The target was a sigma-70 family RNA polymerase sigma factor from Rhizobiaceae, one of the proteins that direct bacterial RNA polymerase to promoters. The site was mostly helical, combining an aromatic patch, several acidic side chains and a region rich in arginine and lysine.

Target sequence: MANADDESDEDLRPLTRRQKDGTLFFRAPEVVEELRRVLQRPVDDLVAKKRTVSSAVLVYVMRHLRPPRETKWFIELWEELRRRVSYMAYKQAEGLSPQRARDVSQAVCDWFREELFSGADKADVFEACFKKVIILRTLDEIRKVRRRDQIEKNDVEFQNDDGSYRDLVDAINLRNIGRSMPRGEAAAQLNRILSQLTPRERDAVLAVHGEGLAESSSNPNEITASSKLGISDRRVRKLLANAEKRASANEEE

The starting design, a 63-residue minibinder: MMTLSEARSVAFDIALKAGFLPIDMAKFKEDVEDLYDESFSDEDFIKRAKKHFAKKREEAENQ

Predicted structure:
């Protein structure tokens, strides 16, 4: 039967990720001391004091302490840590519009969750230099949002050109129907099919076939469906394939 | 409609309530993206996500 002394005497999980100079990341001495105190006590004590516990210690607990099936304490610690990351990212992004600052904050939180729970040593940086890592990632996300805003600005300038009506019909595999019927009927059929797509499917179809954008490009100056929508080329292809499948299913009705 | 990042956050909470651990969530990453893309609204996504993780929980318990 394990007792509390077994947890307090246990070696901390070592950090294995290396810095650029080849040395290991390391926890600050005050983080190590705090960890030793926290790990000697039941997790309920940690939850009660969650707002006063350093973020590096919360990260360690959430990475390495295996909860039982009941996850209430885990959810409470996660909510506290998420709140800290969200606040830091939002505050740093306040130079953007409120909507863009929320977008940055959400993206940083999404990235943080994925890194934290990856099971890999890339989360070691959160135990070694939590604040700095969040600040640096937030700057990356601000740059991405600014690049997407520039792309959307340029796209508005191109939107004065109509997308080809025929290209859109061809793209969602209405070629046989559209070619065999008057333009008014083809337009009505197209509108019906578009109304049956999900919003993401519709966005992809309109970007590629309405506006004539490539799915992706090696040219960073070219506006593509991938760059316009802010998603991978693989996801654009999947959205287009799903739209075609949905359009084909609706024709059989 | 919520963004994919917001949808991932919502799905993560739904999966936790269904009894999945965060370490188990890595294998459902593409599932969540697919659910988001296939959903017509925020409400539709939430319904689909709850159904999805309830089914996955059942499958895990039957193994």
């Amino acid at each position: 039967m394990a007792n509390a002394d077994d947890e307090s005497d246990e070696d901390l999980r070592p950090l294995t990720r290396r810095q650029k100079d080849g040395t290991l990341f390391f926890r600050a001495p005050e983080v190590v001391e705090e960890l030793r105190r926290v790990l000697q006590r039941p997790v309920d004590d940690l939850v009660a004091k969650k707002r006063t516990v350093s973020s590096a210690v919360l990260v360690y607990v959430m990475r390495h302490l295996r909860p039982p099936r009941e996850t209430k304490w885990f959810i409470e610690l996660w909510e506290e840590l998420r709140r800290r990351v969200s606040y830091m990212a939002y505050k740093q992004a306040e130079g953007l519009s409120p909507q863009r600052a929320r977008d940055v904050s959400q993206a940083v939180c999404d990235w943080f969750r994925e890194e934290l729970f990856s099971g890999a040593d890339k989360a070691d940086v959160f135990e070694a230099c939590f604040k700095k890592v969040i600040i640096l990632r937030t700057l990356d996300e601000i740059r991405k949002v600014r690049r997407r805003d520039q792309i959307e600005k340029n796209d508005v300038e191109f939107q004065n050109d109509d997308g080809s009506y025929r290209d859109l019909v061809d793209a969602i595999n209405l070629r046989n129907i559209g070619r065999s019927m008057p333009r008014g009927e083809a337009a009505a059929q197209l509108n019906r099919i578009l109304s049956q797509l999900t919003p993401r499917e519709r966005d992809a179809v309109l970007a590629v076939h309405g506006e004539g954008l490539a799915e992706s490009s090696s040219n960073p100056n070219e506006i593509t469906a991938s760059s316009k929508l802010g998603i991978s080329d693989r996801r654009v292809r999947k959205l287009l394939a799903n739209a075609e499948k949905r359009a084909s299913a609706n024709e059989e009705e | 409609m919520m963004t994919l990042s917001e949808a991932r956050s919502v799905a993560f909470d739904i999966a936790l309530k269904a009894g999945f651990l965060p370490i188990d969530m890595a294998k459902f990453k593409e599932d969540v993206e697919d659910l988001y893309d296939e959903s017509f609204s925020d409400e539709d996504f939430i319904k689909r996500a709850k159904k999805h993780f309830a089914k996955k929980r059942e499958e895990a318990e039957n193994q």

Every structure and outcome here came from computation, and none was measured in an experiment.

In the starting model, the binder's first helix lay against target W78, D110, R113 and F117, while its second helix presented acidic residues to target R235 and K238. Each variant was built on the best design so far, called the reference, and compared with it.

The first variant combined S9→A, Y36→F and S39→P. Binder S9 had hydrogen-bonded to target R82, Y36 had rested on target R200, and loop residue S39 had grazed target T198 and P199. The variant was predicted to bind about equally well, so the reference stayed. A9 lost the hydrogen bond, while F36 and P39 kept their predecessors' contacts, suggesting that none of the three hydroxyls was essential.

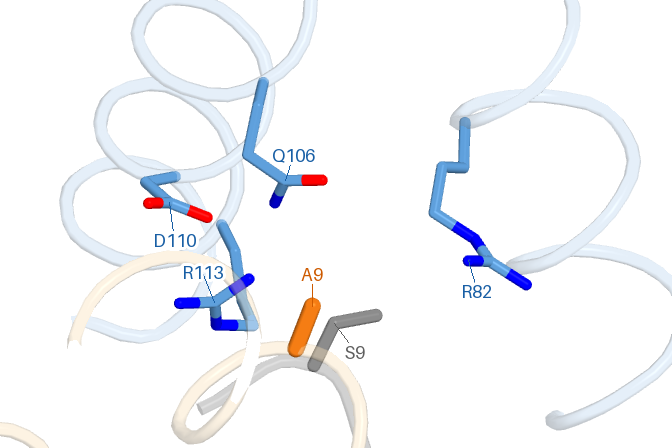
S9→A near target R82, Q106, D110 and R113, with the old side chain gray, the new one orange and target residues blue. These views use one predicted model apiece and draw its polar contacts as dashes; only those that persist from model to model count as bonds in the text.

Next came E6→L, F12→V and D13→Y, all in the first helix. Binder E6 had touched target Q106, F12 had nestled against target W78, R113 and F117, and D13 had formed a salt bridge with target R82. The modeling suggested looser binding, and the variant was dropped. It could not be placed reliably on the target. Losing either the aromatic ring or the salt bridge might have been responsible.

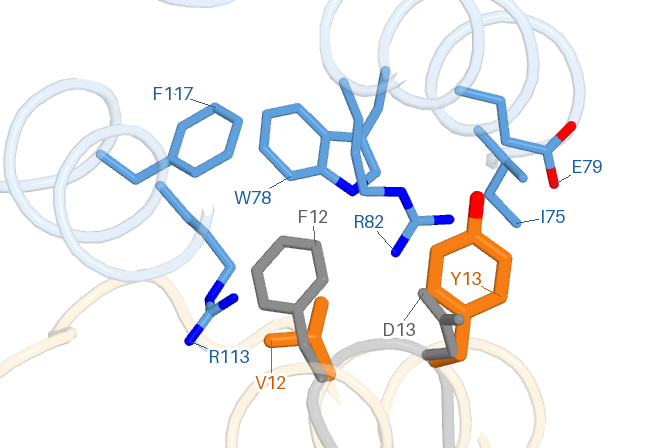
D13→Y and F12→V laid onto the earlier design's pose, near target W78, R82, R113 and F117.

F20→L altered the loop after the first helix, where the phenylalanine had made no lasting target contact. Predicted binding moved sharply upward, and this became the reference. L20 made no lasting contact either, but its neighbors rearranged. Binder L16, L21 and M25 gained packing against target W78, F74 and F117, respectively, while binder P22 left the latter two. The smaller side chain may have let this region settle better onto the aromatic patch.

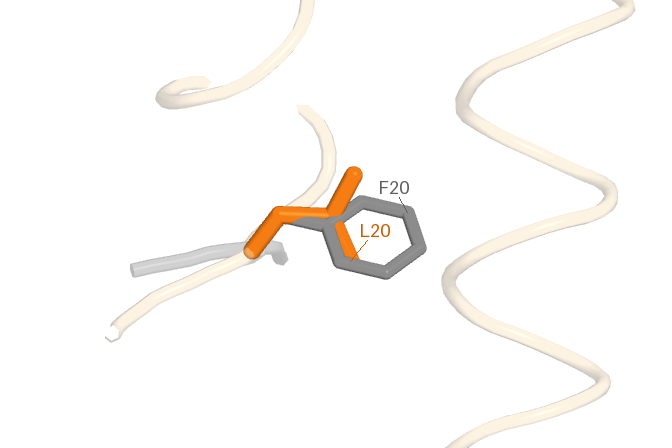
F20→L, with no target residue close enough to be drawn.

D13→N and K29→M removed two charges. Binder D13 had paired with target R82, and K29, in the second helix, had leaned on target E114. Predicted affinity fell steeply, and the pair was discarded. No dependable pose emerged. Each original charge had complemented its target neighbor, a plausible reason for the loss, though the two effects could not be separated.

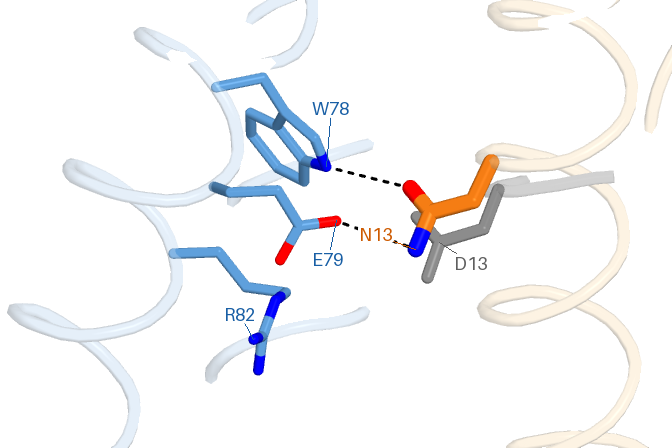
D13→N beside target W78, E79 and R82.

Another variant carried E6→A, M25→Y and K27→E. Binder E6 had contacted target Q106. In the second helix, M25 had touched target F117, and K27 had lacked a steady partner. Modeled recognition of the target was better, and all three were carried forward. Y25 spread across target R113, E114 and F117 and hydrogen-bonded to R113, whereas A6 only brushed target Q106 and E27 found no steady contact. The broad tyrosine ring was a plausible contributor, but it was not introduced alone.

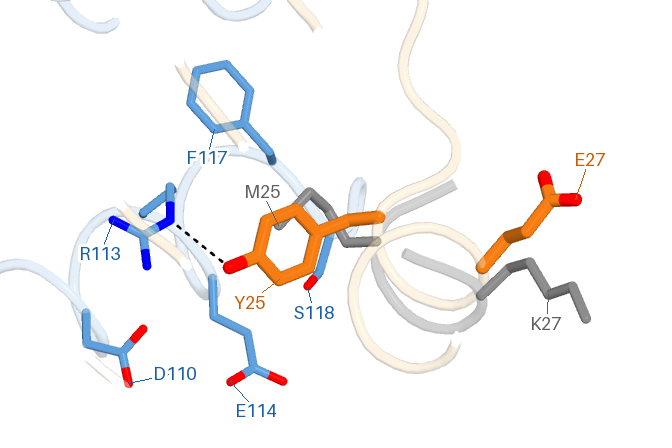
M25→Y and K27→E, with target R113, E114 and F117.

K17→W was then paired with Y25→F. Binder K17, in the first helix, had only grazed target I75, while Y25 had supplied the packing and hydrogen bond just described. This variant was predicted to bind far worse and was set aside. W17 lay against target K72 and I75, but F25 lost both the bond to target R113 and the contact with target F117. Either the added bulk or the missing hydroxyl could have disturbed the fit.

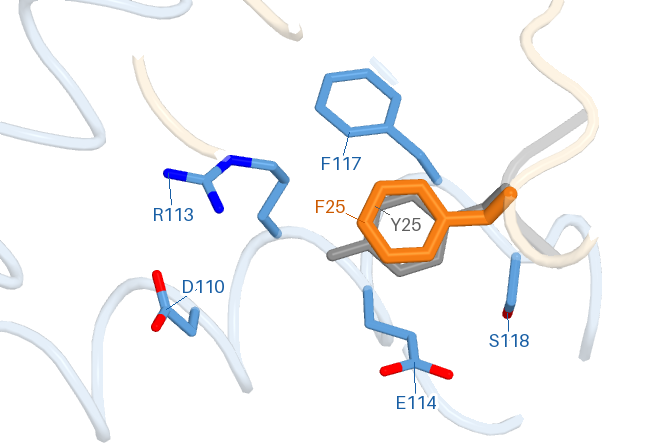
Y25→F among target D110, R113, E114, F117 and S118.

E38→Q neutralized a second-helix residue that had just reached target T198. The modeled complex suggested essentially unchanged binding, and the reference stood. Glutamine made the same glancing contact, so the charge probably mattered little there.

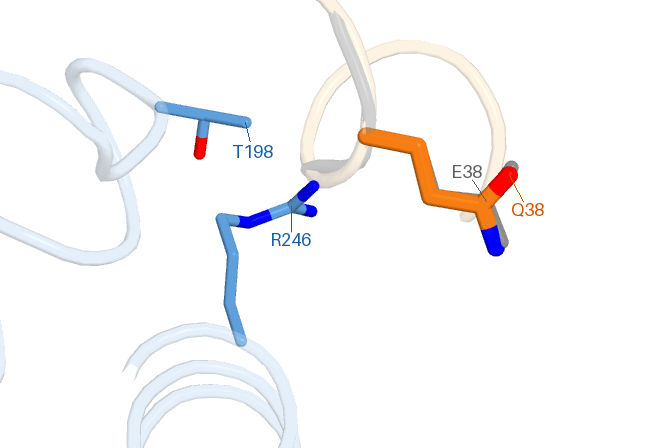
E38→Q near target T198 and R246.

D34→E lengthened a second-helix acid that had formed salt bridges with target R235 and K238. Predicted binding showed no clear movement, and aspartate was retained. E34 paired only with target K238, which hinted that this position could accommodate either acid.

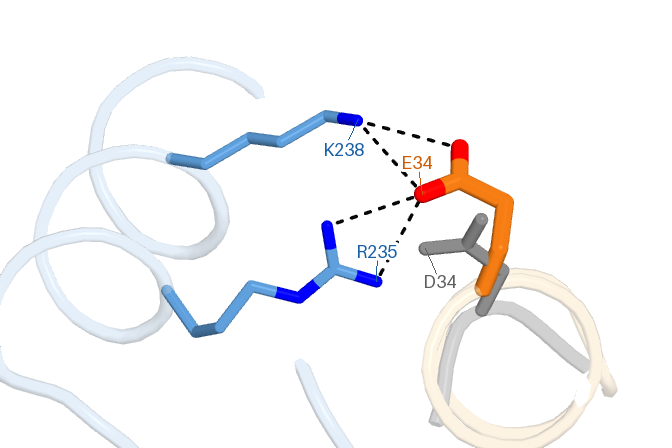
D34→E with target R235 and K238.

Y25→D put a short acid in place of the ring that had covered target R113, E114 and F117. Predicted affinity dropped sharply, so tyrosine stayed. D25 held no steady target contact. It was probably too small to fill the space, and its charge was a poor match for nearby target E114.

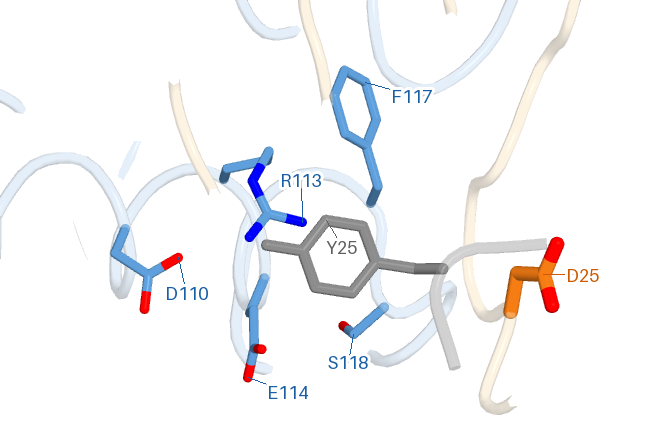
Y25→D with target D110, R113, E114 and F117.

S9→A returned alongside I23→D. In this reference, binder S9 had only skimmed target R113, and loop residue I23 had made no consistent contact. Computed recognition improved, and the variant became the reference. D23 formed a salt bridge with target R66, neighboring binder P22 regained target F74 and F117, and A9 remained marginal. The new charge pair may have anchored the loop, although neither substitution was tested alone.

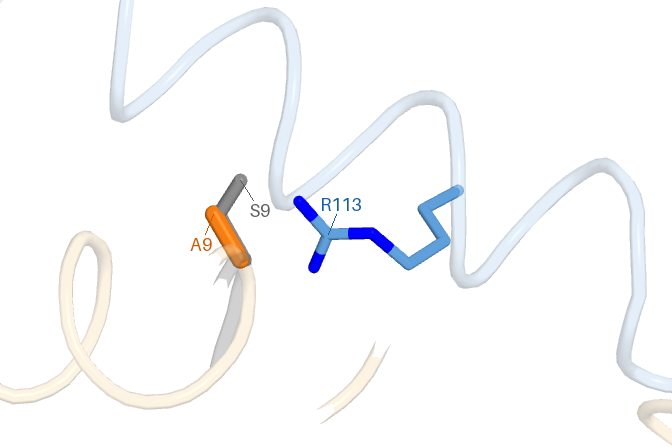
S9→A beside target R113.

A6→N and L21→E followed. Binder A6 had brushed target Q106, while loop residue L21 had sat among target R66, P67, T71 and F74. The variant was expected to bind worse and was not kept. N6 rested against target Q106, but E21 only grazed target P67 and P68, and the bridge from binder D23 to target R66 disappeared. A carboxylate was probably a poor replacement for leucine's nonpolar surface.

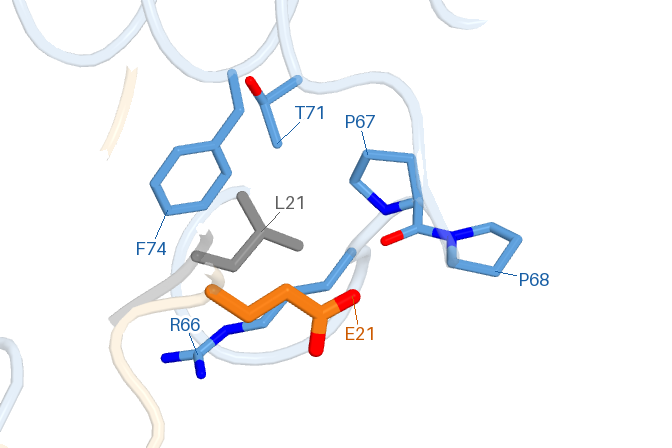
L21→E near target R66, P67, P68, T71 and F74.

M1→Q and F12→I changed the binder's first residue, which had touched target P199, and the ring lying against target W78, R113 and F117. The modeling pointed to much looser binding, leaving the reference in place. No trustworthy pose was available to explain why. Both replacements of F12 were smaller, beta-branched residues and accompanied losses, suggesting that the ring mattered, though each came with other substitutions.

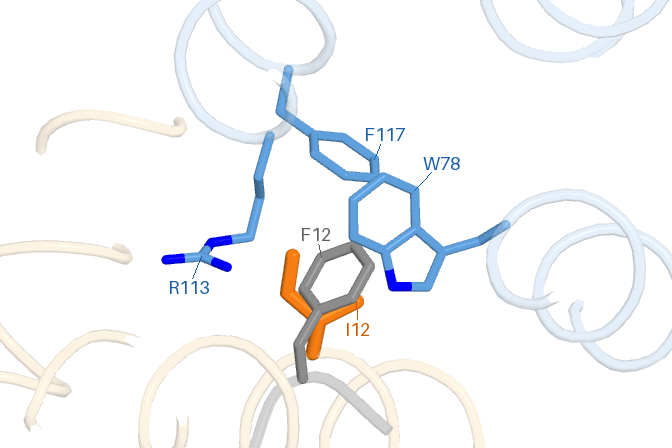
F12→I with target W78, R113 and F117.

R8→E and D37→E involved the first and second helices. Binder R8 had paired with target D110. Binder D37 had bridged target R200 and R235, touched L239 and made a backbone hydrogen bond to T198. Predicted binding headed steeply downward, and neither substitution was kept. E8 paired with target R113 instead of D110, while E37 exchanged target R200 for K238. The new salt bridges apparently could not stand in for the original ones.

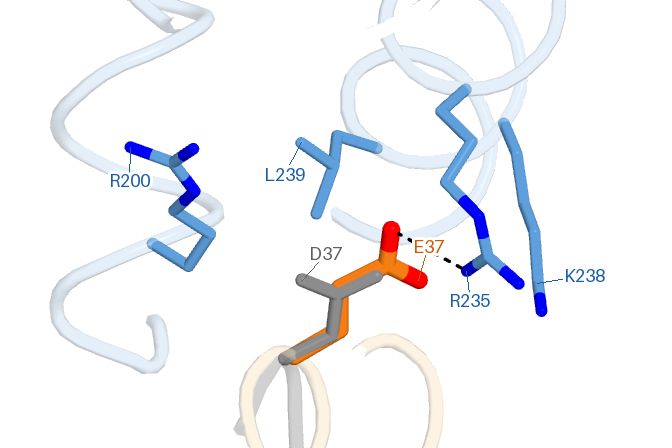
D37→E among target R200, R235, K238 and L239.

Y25→F was then tried alone. In this reference, the tyrosine had lain against target R113, E114 and F117 without its earlier hydrogen bond. Predicted affinity went far down, and tyrosine was retained. F25 kept all three contacts, although binder P22 lost target F74 and F117. The hydroxyl therefore seemed important, but the contacts at position 25 did not explain why.

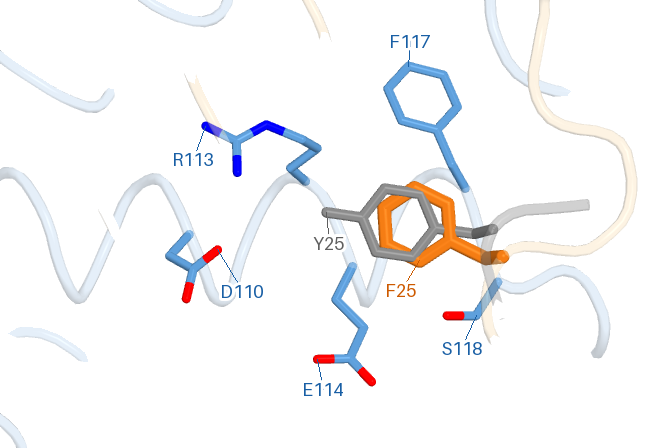
Y25→F beside target R113, E114 and F117.

A6→M, E30→D and D37→W came together. Binder A6 had skimmed target Q106, second-helix E30 had bridged target R234 and R235, and D37 had bridged target R200 and R235. Modeled recognition was poorer, and the variant was dropped. M6 met target Q106 and W37 lay against target R235, K238 and L239, but positions 30 and 37 lost their salt bridges, as did binder D23. The added packing probably failed to repay those losses.

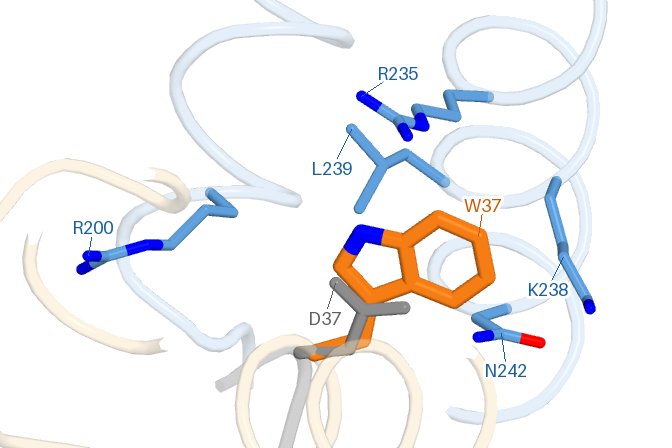
D37→W with target R200, R235, K238, L239 and N242.

The best design overall carried E6→A, S9→A, F20→L, I23→D, M25→Y and K27→E. It was predicted to bind far better than the start, with a confidently modeled interface.

Final sequence: MMTLSAARAVAFDIALKAGLLPDDYAEFKEDVEDLYDESFSDEDFIKRAKKHFAKKREEAENQ

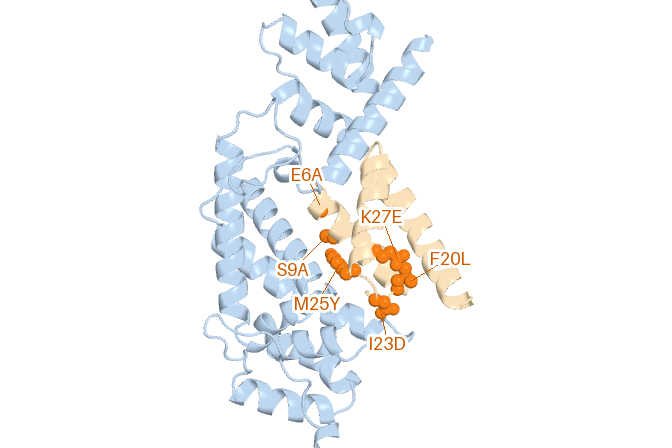
The whole final complex, with the target pale blue, the binder pale orange and side chains that differ from the start as orange spheres.

The predictions favored a binder that covered the target's F74, W78 and F117 with nonpolar side chains, supplied here by F12, L16, L21 and P22. At binder position 25 they favored tyrosine, since either phenylalanine or aspartate alone was very costly. At position 20, leucine did much better than phenylalanine despite making no steady target contact.

Around that core, the favored design matched charges: binder R8 and K29 faced target D110 and E114, binder D23 faced target R66, and binder E30, E33, D34 and D37 met the basic cluster of target R200, R234, R235 and K238. Binder positions 34 and 38 tolerated conservative substitutions. The changes to avoid, judging from variants with several substitutions at once, were shrinking F12, charging L21, reversing R8, replacing D13 or K29, and reshaping E30 or D37.